# A nanobody interface with an actinomycete pyridoxamine 5'-phosphate oxidase domain protein

The target was a pyridoxamine 5'-phosphate oxidase N-terminal domain-containing protein from Actinomycetes. Its site centred on an exposed helical surface and the adjoining loops. All structures and binding changes described here were computed rather than measured.

Target sequence: MKTFDEGAARAFLAEPHVGVLAVAADGGPPAATPLWYVAEDDGTVWLVTSPTTRKARLLPGSGAATLVVHTVSPRTRFVSVDLELTDRSPATAQESRAIASRYLSGDALEGYLQFAQDHLGEEERFTFTPTRYRFADLTM

Starting nanobody sequence: QVQLQESGGGLVQPGGSLRLSCAASGTTLSLNTTGWYRQAPGKERELVASILPGGPTYYAESVEGRFTISRDNVKNTLYLQMNSLKPEDTAMYYCRDWATKSWGQGTQVTVSS

The two are predicted to dock like this:
């Protein structure tokens, strides 16, 4: 197992893997859900979610979250990044398209965007600054 | 050619359960946004539940906690588990694939005492 390398961690986050965002709860299990995210070149991480979700309700009070992203193929890699919440704003259609375009293309992308326009309504963008990376790249 | 085929509807008493299936060919459900709509006589189709690529799910408020959408990627089949059924759940249920803009033929669910 190699030592942590922030550059390698950020490169892995820039790849469009599905992440799990964990948000602490007071007196119970955390909110932990798979989701899409964007990691910007300057280190900023952001995501879009409905304000009625448990994670969205917990984030303002917590001010922090952990994002975990991993793959098992072609080899096992994971990053765990601690995040500080720095902004919360209404999501724009451009932001919704930008995040979906990381993960989908073609008919799947356009189908998702139509679904989102028709059914997901008022989503919010949550923006974070990373405070700590933990990265592993397990060579066989 | 895309085909979506629903099954599993029927007559059930209030409080009962049904599991709907939607078998797909000509499309890969796991890559697409897919879901279930329902339409009662004289009403517009309404979204019941959906599942996105990667697994996030969404439910209409009227069914949350009672219905569960899921997908079997090996069988290329979408499911709707419906528990605690009520008379207002009576409708024709349709499978939808947003990527191909495809609908199934529908399966009737009737909840009556």
């Amino acid at each position: 197992m190699k030592t942590f390398d922030e550059g390698a961690a950020r490169a892995f986050l820039a790849e469009p893997h599905v992440g799990v965002l964990a948000v602490a709860a007071d007196g119970g299990p955390p909110a932990a859900t798979p989701l899409w995210y964007v990691a910007e070149d300057d280190g900023t991480v952001w995501l879009v979610t409905s304000p009625t979700t448990r994670k969205a309700r917990l984030l303002p009070g917590s001010g922090a979250a952990t994002l975990v992203v991993h793959t098992v193929s072609p080899r096992t890699r994971f990053v765990s990044v601690d995040l500080e919440l720095t902004d919360r704003s209404p999501a724009t259609a451009q932001e919704s398209r930008a995040i979906a375009s990381r993960y989908l293309s073609g008919d799947a992308l356009e189908g998702y965007l139509q679904f989102a326009q028709d059914h997901l309504g008022e989503e919010e963008r949550f923006t974070f600054t990373p405070t700590r990376y933990r990265f592993a790249d397990l060579t066989m | 050619q895309v085909q979506l085929q629903e099954s599993g509807g029927g007559l059930v008493q209030p409080g009962g359960s049904l599991r709907l299936s939607c078998a797909a060919s000509g499309t890969t459900l796991s890559l697409n946004t897919t879901g279930w709509y329902r339409q009662a006589p004289g009403k517009e189709r309404e979204l019941v539940a959906s599942i996105l690529p990667g697994g996030p799910t969404y439910y209409a408020e009227s069914v949350e906690g009672r219905f569960t959408i899921s997908r079997d990627n090996v069988k290329n089949t979408l499911y709707l588990q419906m528990n605690s059924l009520k008379p207002e759940d009576t409708a024709m249920y349709y499978c939808r694939d947003w990527a191909t803009k495809s609908w199934g033929q529908g399966t009737q669910v009737t909840v009556s005492s």

Residues are numbered sequentially along each chain, without an antibody numbering scheme. Initially, binder Thr33, Leu47, Ser50, Tyr58 and Trp98 surrounded target Phe115, and binder Tyr37 hydrogen-bonded to target His119. Each mutant was made from the running best and compared with it.

## The loops facing the helical surface

The first mutant combined Leu31Asp in CDR1 with Leu52Ile in CDR2. Leu31 had grazed target Leu104 and Ala108, while Leu52 had packed against target Tyr112. Computed binding was tighter, and both mutations were carried forward. Asp31 remained peripheral, but Ile52 reached target Phe115 as well as Tyr112, although binder Tyr58 loosened its hold on target Phe115 and Leu120. The branched isoleucine may have fitted better between the aromatic rings, but its effect was not isolated.

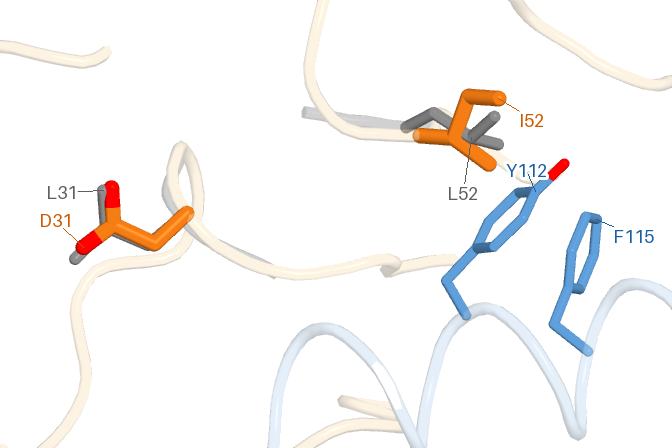
Leu52Ile and Leu31Asp with target Tyr112 and Phe115; in close-ups, old side chains are gray, new ones orange and target residues blue. These views use one predicted model apiece and draw its polar contacts as dashes; only those that persist from model to model count as bonds in the text.

Asp31Tyr and Tyr58His changed two marginal contacts: Asp31 beside target Leu104 and Ala108, and CDR2 Tyr58 beside target Phe115, His119 and Leu120. The prediction was of little effect, and neither was kept. His58 packed on target Leu120 while Tyr31 stayed at the edge, suggesting that both positions had room for variation.

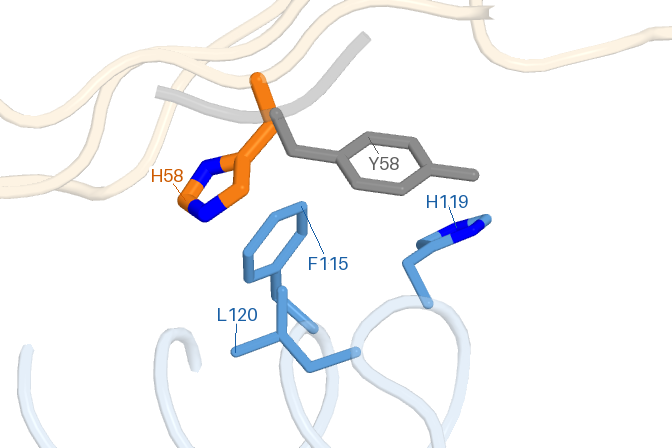
Tyr58His with target Phe115, His119 and Leu120.

Asp31Pro was paired with Ala99Ser in CDR3, where alanine had rested against target Asp107. Predicted binding stayed about level, leaving the running best unchanged. Both new residues kept the old contacts, and binder Tyr58 regained target Phe115 and Leu120. Serine was probably small enough to stand in for alanine.

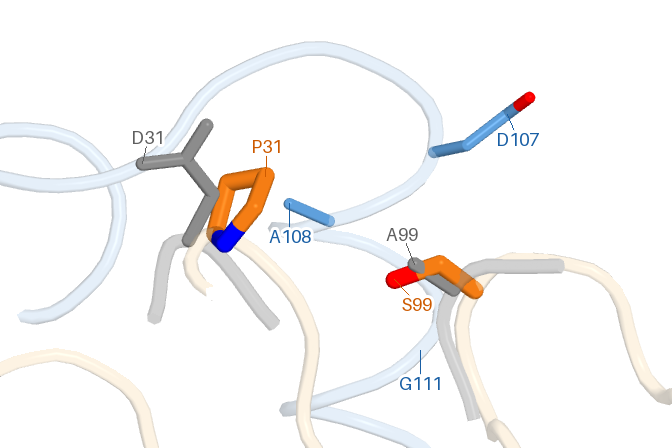
Ala99Ser and Asp31Pro with target Asp107, Ala108 and Gly111.

## CDR2 and CDR3 around target Phe115

Ser50Tyr and Ile52Ala altered CDR2, where Ser50 had touched target Phe115 and Ile52 both Tyr112 and Phe115. In this variant, modelled binding was far weaker than in the running best, and it was discarded. No reliable pose emerged. Tyrosine may have crowded the Phe115 ring, alanine may have left a gap, or both.

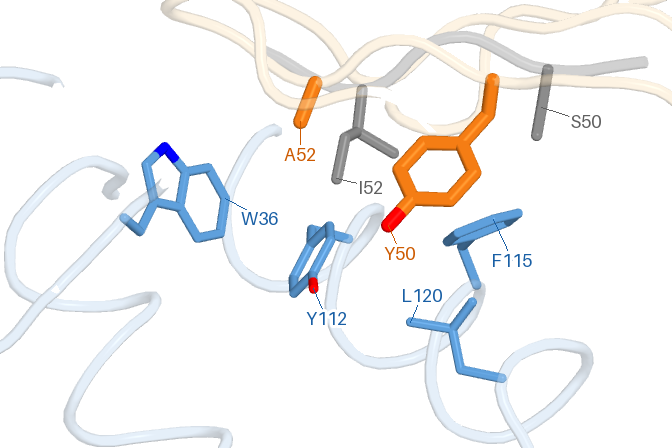
Ile52Ala and Ser50Tyr with target Trp36, Tyr112, Phe115 and Leu120.

The next mutant carried Asn32Gly, Gly54Asp, Trp98Tyr and Ala99Ser. Asn32 had brushed target Ala108, and Gly54 target Val18 and Pro34; Trp98 had covered target Gly111 and Phe115, and Ala99 had met Asp107. Against the running best, the set lowered predicted affinity and was dropped. Tyr98 retained the old contacts, added target Gln114 and hydrogen-bonded to His119, so its contacts did not explain the loss. Asp54 placed a charge near nonpolar target Val18 and Trp36, one possible cost.

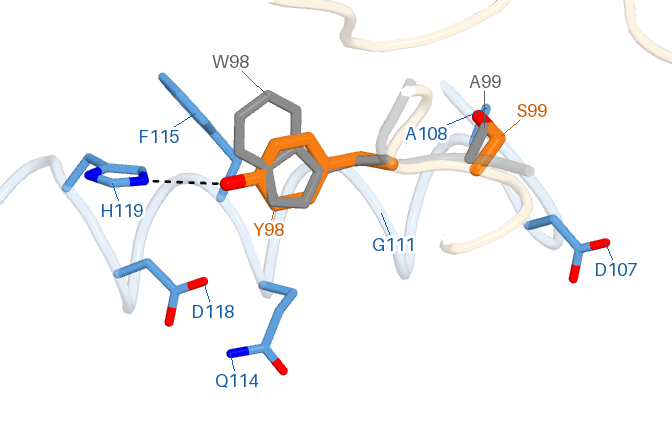
Trp98Tyr and Ala99Ser with target Asp107, Gly111, Gln114, Phe115 and His119.

Asn32Trp and Ser50Met enlarged the residues next to target Ala108 and Phe115, respectively. Computed binding was much weaker, and the pair was rejected. The complex could not be modelled confidently, so crowding at either position was only a conjecture.

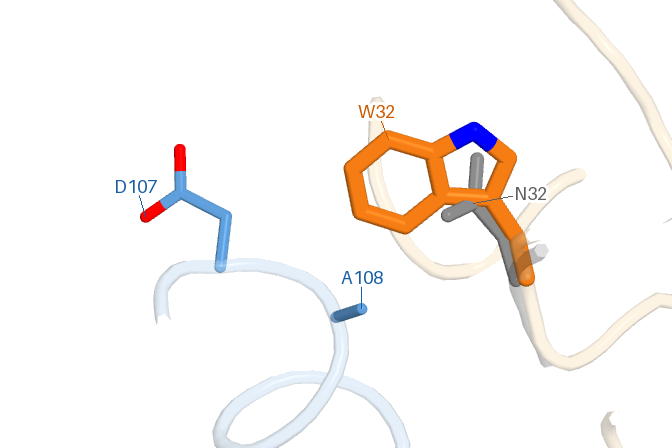
Asn32Trp with target Asp107 and Ala108.

Asn32Leu and Ser50His revisited the same light Ala108 contact and closer Phe115 contact. The prediction was a large reduction in binding, and neither was retained. Yet Leu32 packed on target Ala108, His50 on Phe115, and binder Trp98 gained target Gln114, Asp118 and His119. These contacts did not account for the outcome, though the bulkier histidine might have shifted how the binder sat.

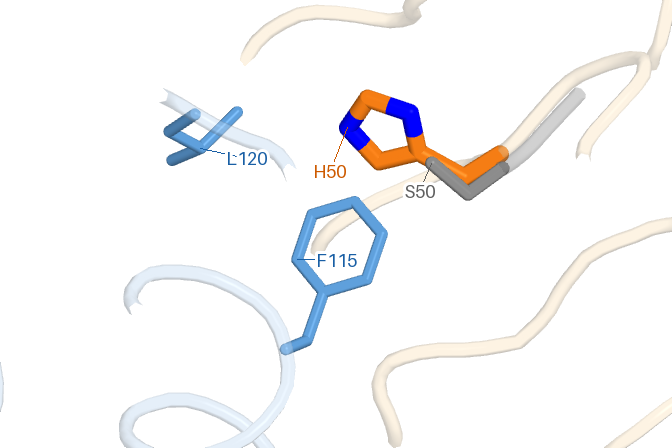
Ser50His with target Phe115 and Leu120.

Asn32Gly, Ser50Asn, Gly54Ala and Pro56Gly came together. Ser50 had packed on target Phe115, whereas Asn32 had only skimmed target Ala108, Gly54 Val18 and Pro34, and Pro56 Pro34. Predicted binding fell steeply, and the mutant was set aside. Its pose was uncertain. Enlargement of Ser50 was again a suspect, but the glycine and proline changes could also have reshaped the loops.

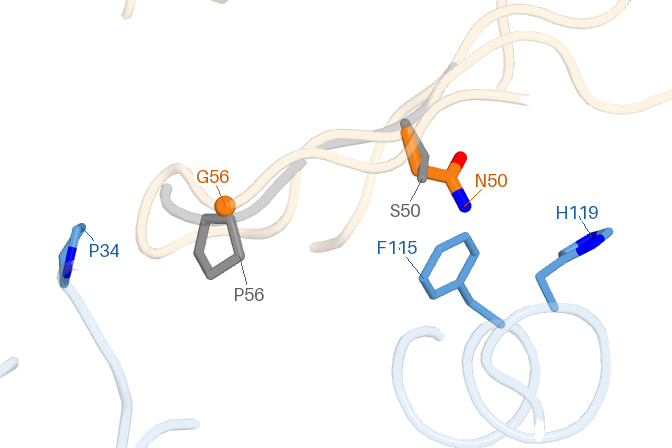
Ser50Asn and Pro56Gly, laid onto the earlier design's pose, with target Pro34, Phe115 and His119.

Trp98Tyr and Ala99Tyr replaced the CDR3 residues lying on target Gly111 and Phe115, and on Asp107, respectively. In this variant, the modelled association was far weaker than in the running best, which stood. Tyr98 again hydrogen-bonded to target His119, Tyr99 still met Asp107, and binder Tyr58 gained target Leu120. The hydrogen bond may not have replaced the broad indole surface, and tyrosine may have been too large at position 99.

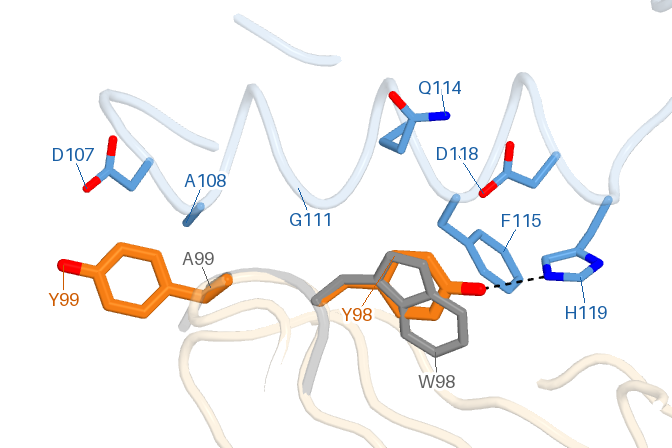
Trp98Tyr and Ala99Tyr with target Asp107, Gly111, Phe115 and His119.

## The CDR2 turn and the interface rim

Gly54Ile, Gly55Pro, Pro56Met and Tyr58Phe rebuilt part of CDR2. Gly54 had lightly touched target Val18 and Pro34, Pro56 target Pro34, and Tyr58 target Phe115, His119 and Leu120; Gly55 had lacked a stable contact. Relative to the running best, the set raised predicted affinity and was adopted. Ile54 packed on target Leu35 and Trp36, and binder Pro53 also reached Trp36. Pro55 grazed target Pro34 and Phe58 grazed Leu120, while Met56 had no consistent partner. Covering this hydrophobic patch, perhaps with a stiffer turn, plausibly helped, though no single mutation could be credited.

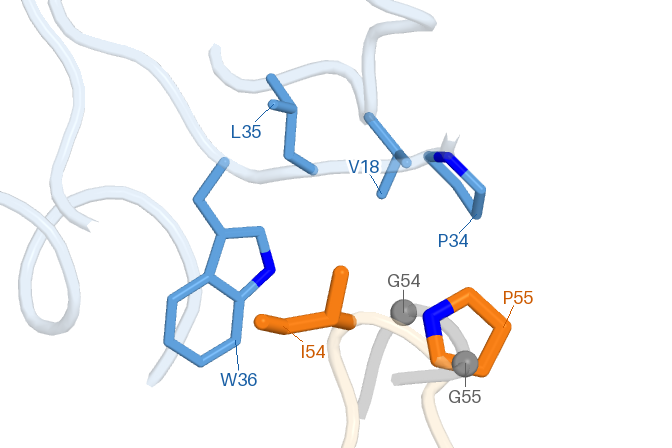
Gly54Ile and Gly55Pro with target Val18, Pro34, Leu35 and Trp36.

Asp31Gln and Ala99Val changed the residues bordering target Leu104 and Ala108 and resting on target Asp107, respectively. Computed binding was weaker, and both were dropped. Gln31 brushed only Ala108, and Val99 kept Asp107. Elsewhere, binder Ile54, Phe58 and Trp98 gained target Val18, Phe115 and Gln114, respectively, but binder Pro53 lost Trp36. Branched valine may have sat awkwardly against the helix.

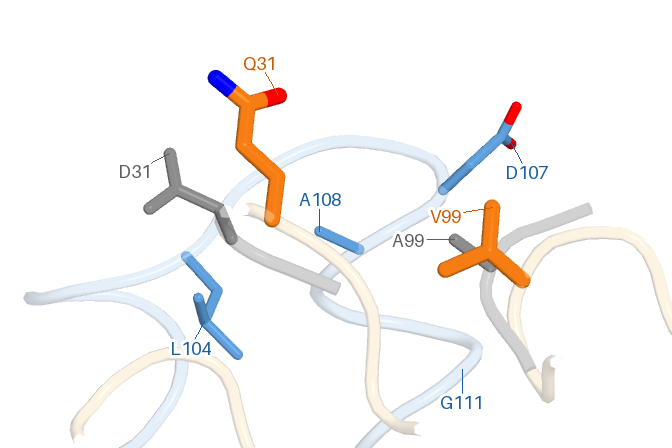
Ala99Val and Asp31Gln with target Leu104, Asp107, Ala108 and Gly111.

Asn32Leu and Ser50Gln returned to the positions facing target Ala108 and Phe115. The prediction was of greatly reduced binding, and the pair was discarded. No dependable pose was obtained. Every Ser50 replacement had been larger and had accompanied a large loss, suggesting little space beside Phe115, although none was tested alone.

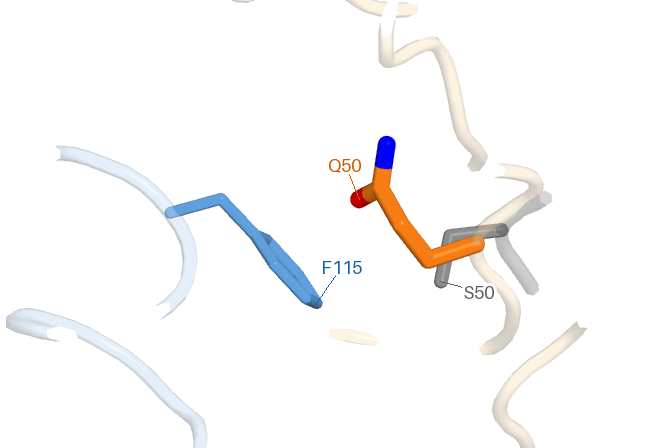
Ser50Gln with target Phe115.

Pro53Met was combined with Ala99Asn. In CDR2, Pro53 had packed on target Trp36 and Leu104, while Ala99 had lain against target Asp107. Predicted binding dropped sharply, and the mutant was not kept. Met53 packed on target Trp36 and Tyr103, and Asn99 only skimmed Asp107, Ala108 and Gly111. Binder Ile52 and Met56 gained target Trp36 and Pro55 gained Pro34, while Ile54 lost Leu35 and Trp36. Either this rearrangement or the looser CDR3 contact could have been responsible.

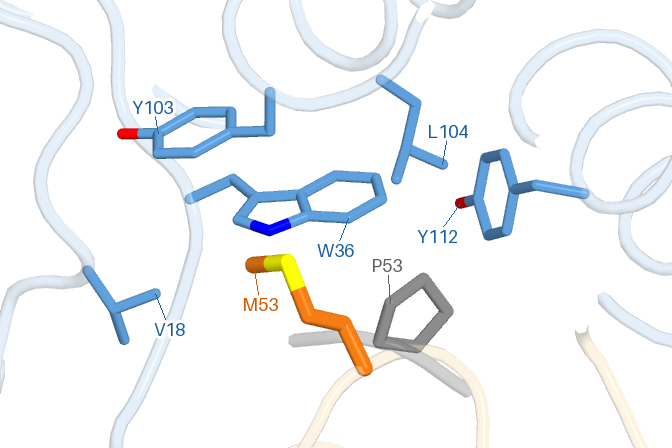
Pro53Met with target Val18, Trp36, Tyr103 and Leu104.

Ser30Arg, at a CDR1 position without a stable target contact, was then paired with Pro53Met, again replacing the proline on target Trp36 and Leu104. In this variant, modelled binding was stronger than in the running best, and both mutations were carried forward. Met53 spanned target Val18, Trp36, Tyr103 and Leu104, as suits a flexible nonpolar chain in a hydrophobic recess. Binder Ile52, Pro55 and Met56 gained target Trp36, Pro34 and Val18, respectively, while Ile54 again lost Leu35 and Trp36. The contrast with the preceding mutant implicated Asn99 in that loss. Arg30 made no steady contact, but an indirect contribution could not be excluded.

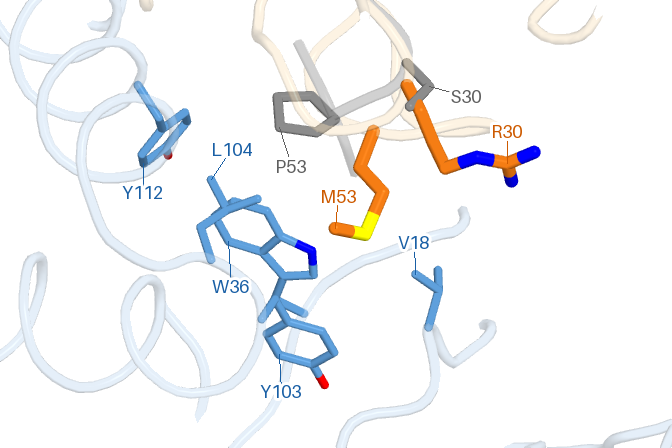
Pro53Met and Ser30Arg with target Val18, Trp36, Tyr103 and Leu104.

## The aromatic contacts and their margins

Ile52Val and Phe58Trp altered residues that had packed on target Trp36, Tyr112 and Phe115, and on Phe115 and Leu120, respectively. The pair left predicted affinity near that of the running best and was not adopted. Val52 preserved the isoleucine's contacts, probably through its similar branching, whereas Trp58 only brushed target Phe115, His119 and Leu120.

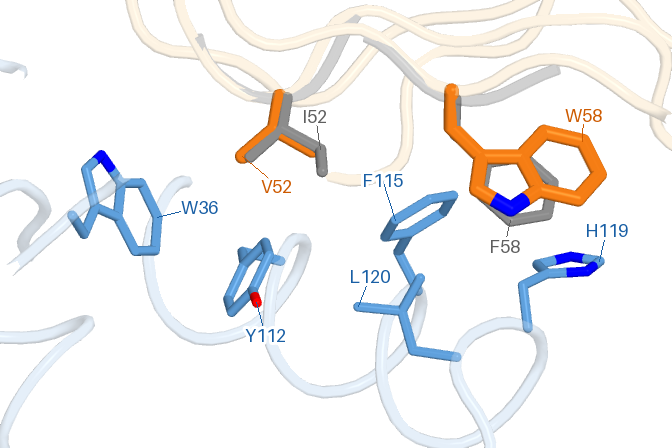
Ile52Val and Phe58Trp with target Trp36, Tyr112, Phe115, His119 and Leu120.

Asp31Leu restored the starting residue at the margin of target Leu104 and Ala108, and Trp98Val replaced the ring covering target Gly111, Gln114 and Phe115. Computed binding was far weaker, and the mutant was rejected. Leu31 stayed peripheral, Val98 no longer packed on Gln114, and binder Phe58 lost target Phe115, although Pro55 gained Val18. Valine probably could not cover the flat helical surface that glycine leaves exposed.

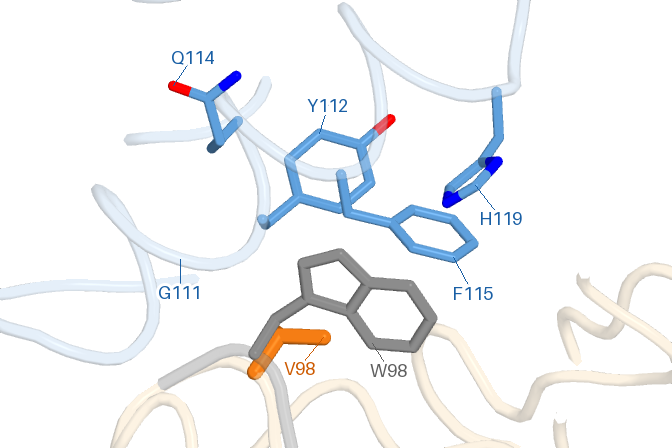
Trp98Val with target Gly111, Gln114 and Phe115.

Ile54Thr and Ala99Pro changed a residue by then barely reaching target Val18 and one packed on target Asp107. The prediction was of essentially unchanged binding, so the running best stood. Thr54 stayed marginal, Pro99 added target Ala108, and binder Pro55 gained Val18. Compact proline apparently fitted where alanine had.

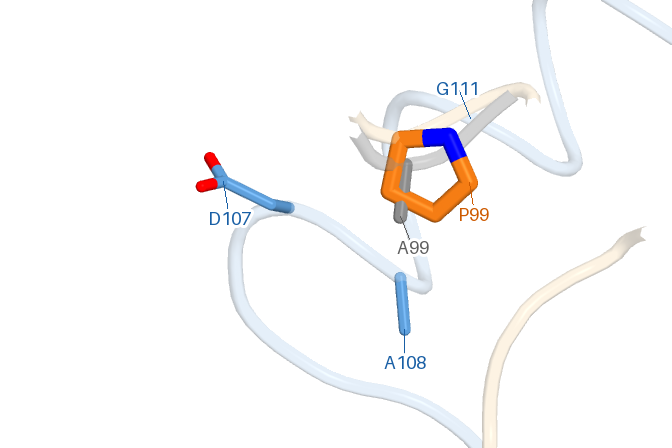
Ala99Pro with target Asp107, Ala108 and Gly111.

## The complete interface

The best design overall was the Ser30Arg and Pro53Met mutant, which also carried Leu31Asp, Leu52Ile, Gly54Ile, Gly55Pro, Pro56Met and Tyr58Phe. Its interface was modelled confidently, and its predicted binding far exceeded that of the starting nanobody.

Final nanobody sequence: QVQLQESGGGLVQPGGSLRLSCAASGTTLRDNTTGWYRQAPGKERELVASIIMIPMTFYAESVEGRFTISRDNVKNTLYLQMNSLKPEDTAMYYCRDWATKSWGQGTQVTVSS

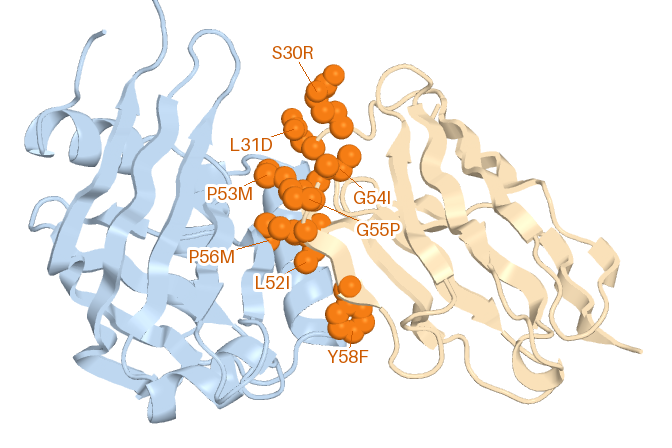
The final complex, with the target pale blue, the binder pale orange and side chains differing from the start as orange spheres.

The predictions favored enclosing target Phe115 with binder Thr33, Leu47, Ser50, Ile52, Phe58 and Trp98, alongside the hydrogen bond from binder Tyr37 to target His119. Position 50 appeared to need a small side chain, position 52 a branched aliphatic one, and position 98 a broad tryptophan ring. They also favored a nonpolar CDR2 turn, with Met53, Pro55 and Met56 covering the target patch of Val18, Pro34, Leu35, Trp36, Tyr103 and Leu104. Opposite target Asp107, position 99 accommodated alanine, serine or proline, while positions 31 and 58 allowed some variety.

Because mutations always came in groups, individual assignments remained inferences. On that basis, the predictions argued against enlarging Ser50, replacing Trp98, or placing valine, asparagine or tyrosine at position 99. Changes at Asn32 occurred only in mutants predicted to bind more weakly, and added contacts or a new hydrogen bond did not by themselves signal improvement.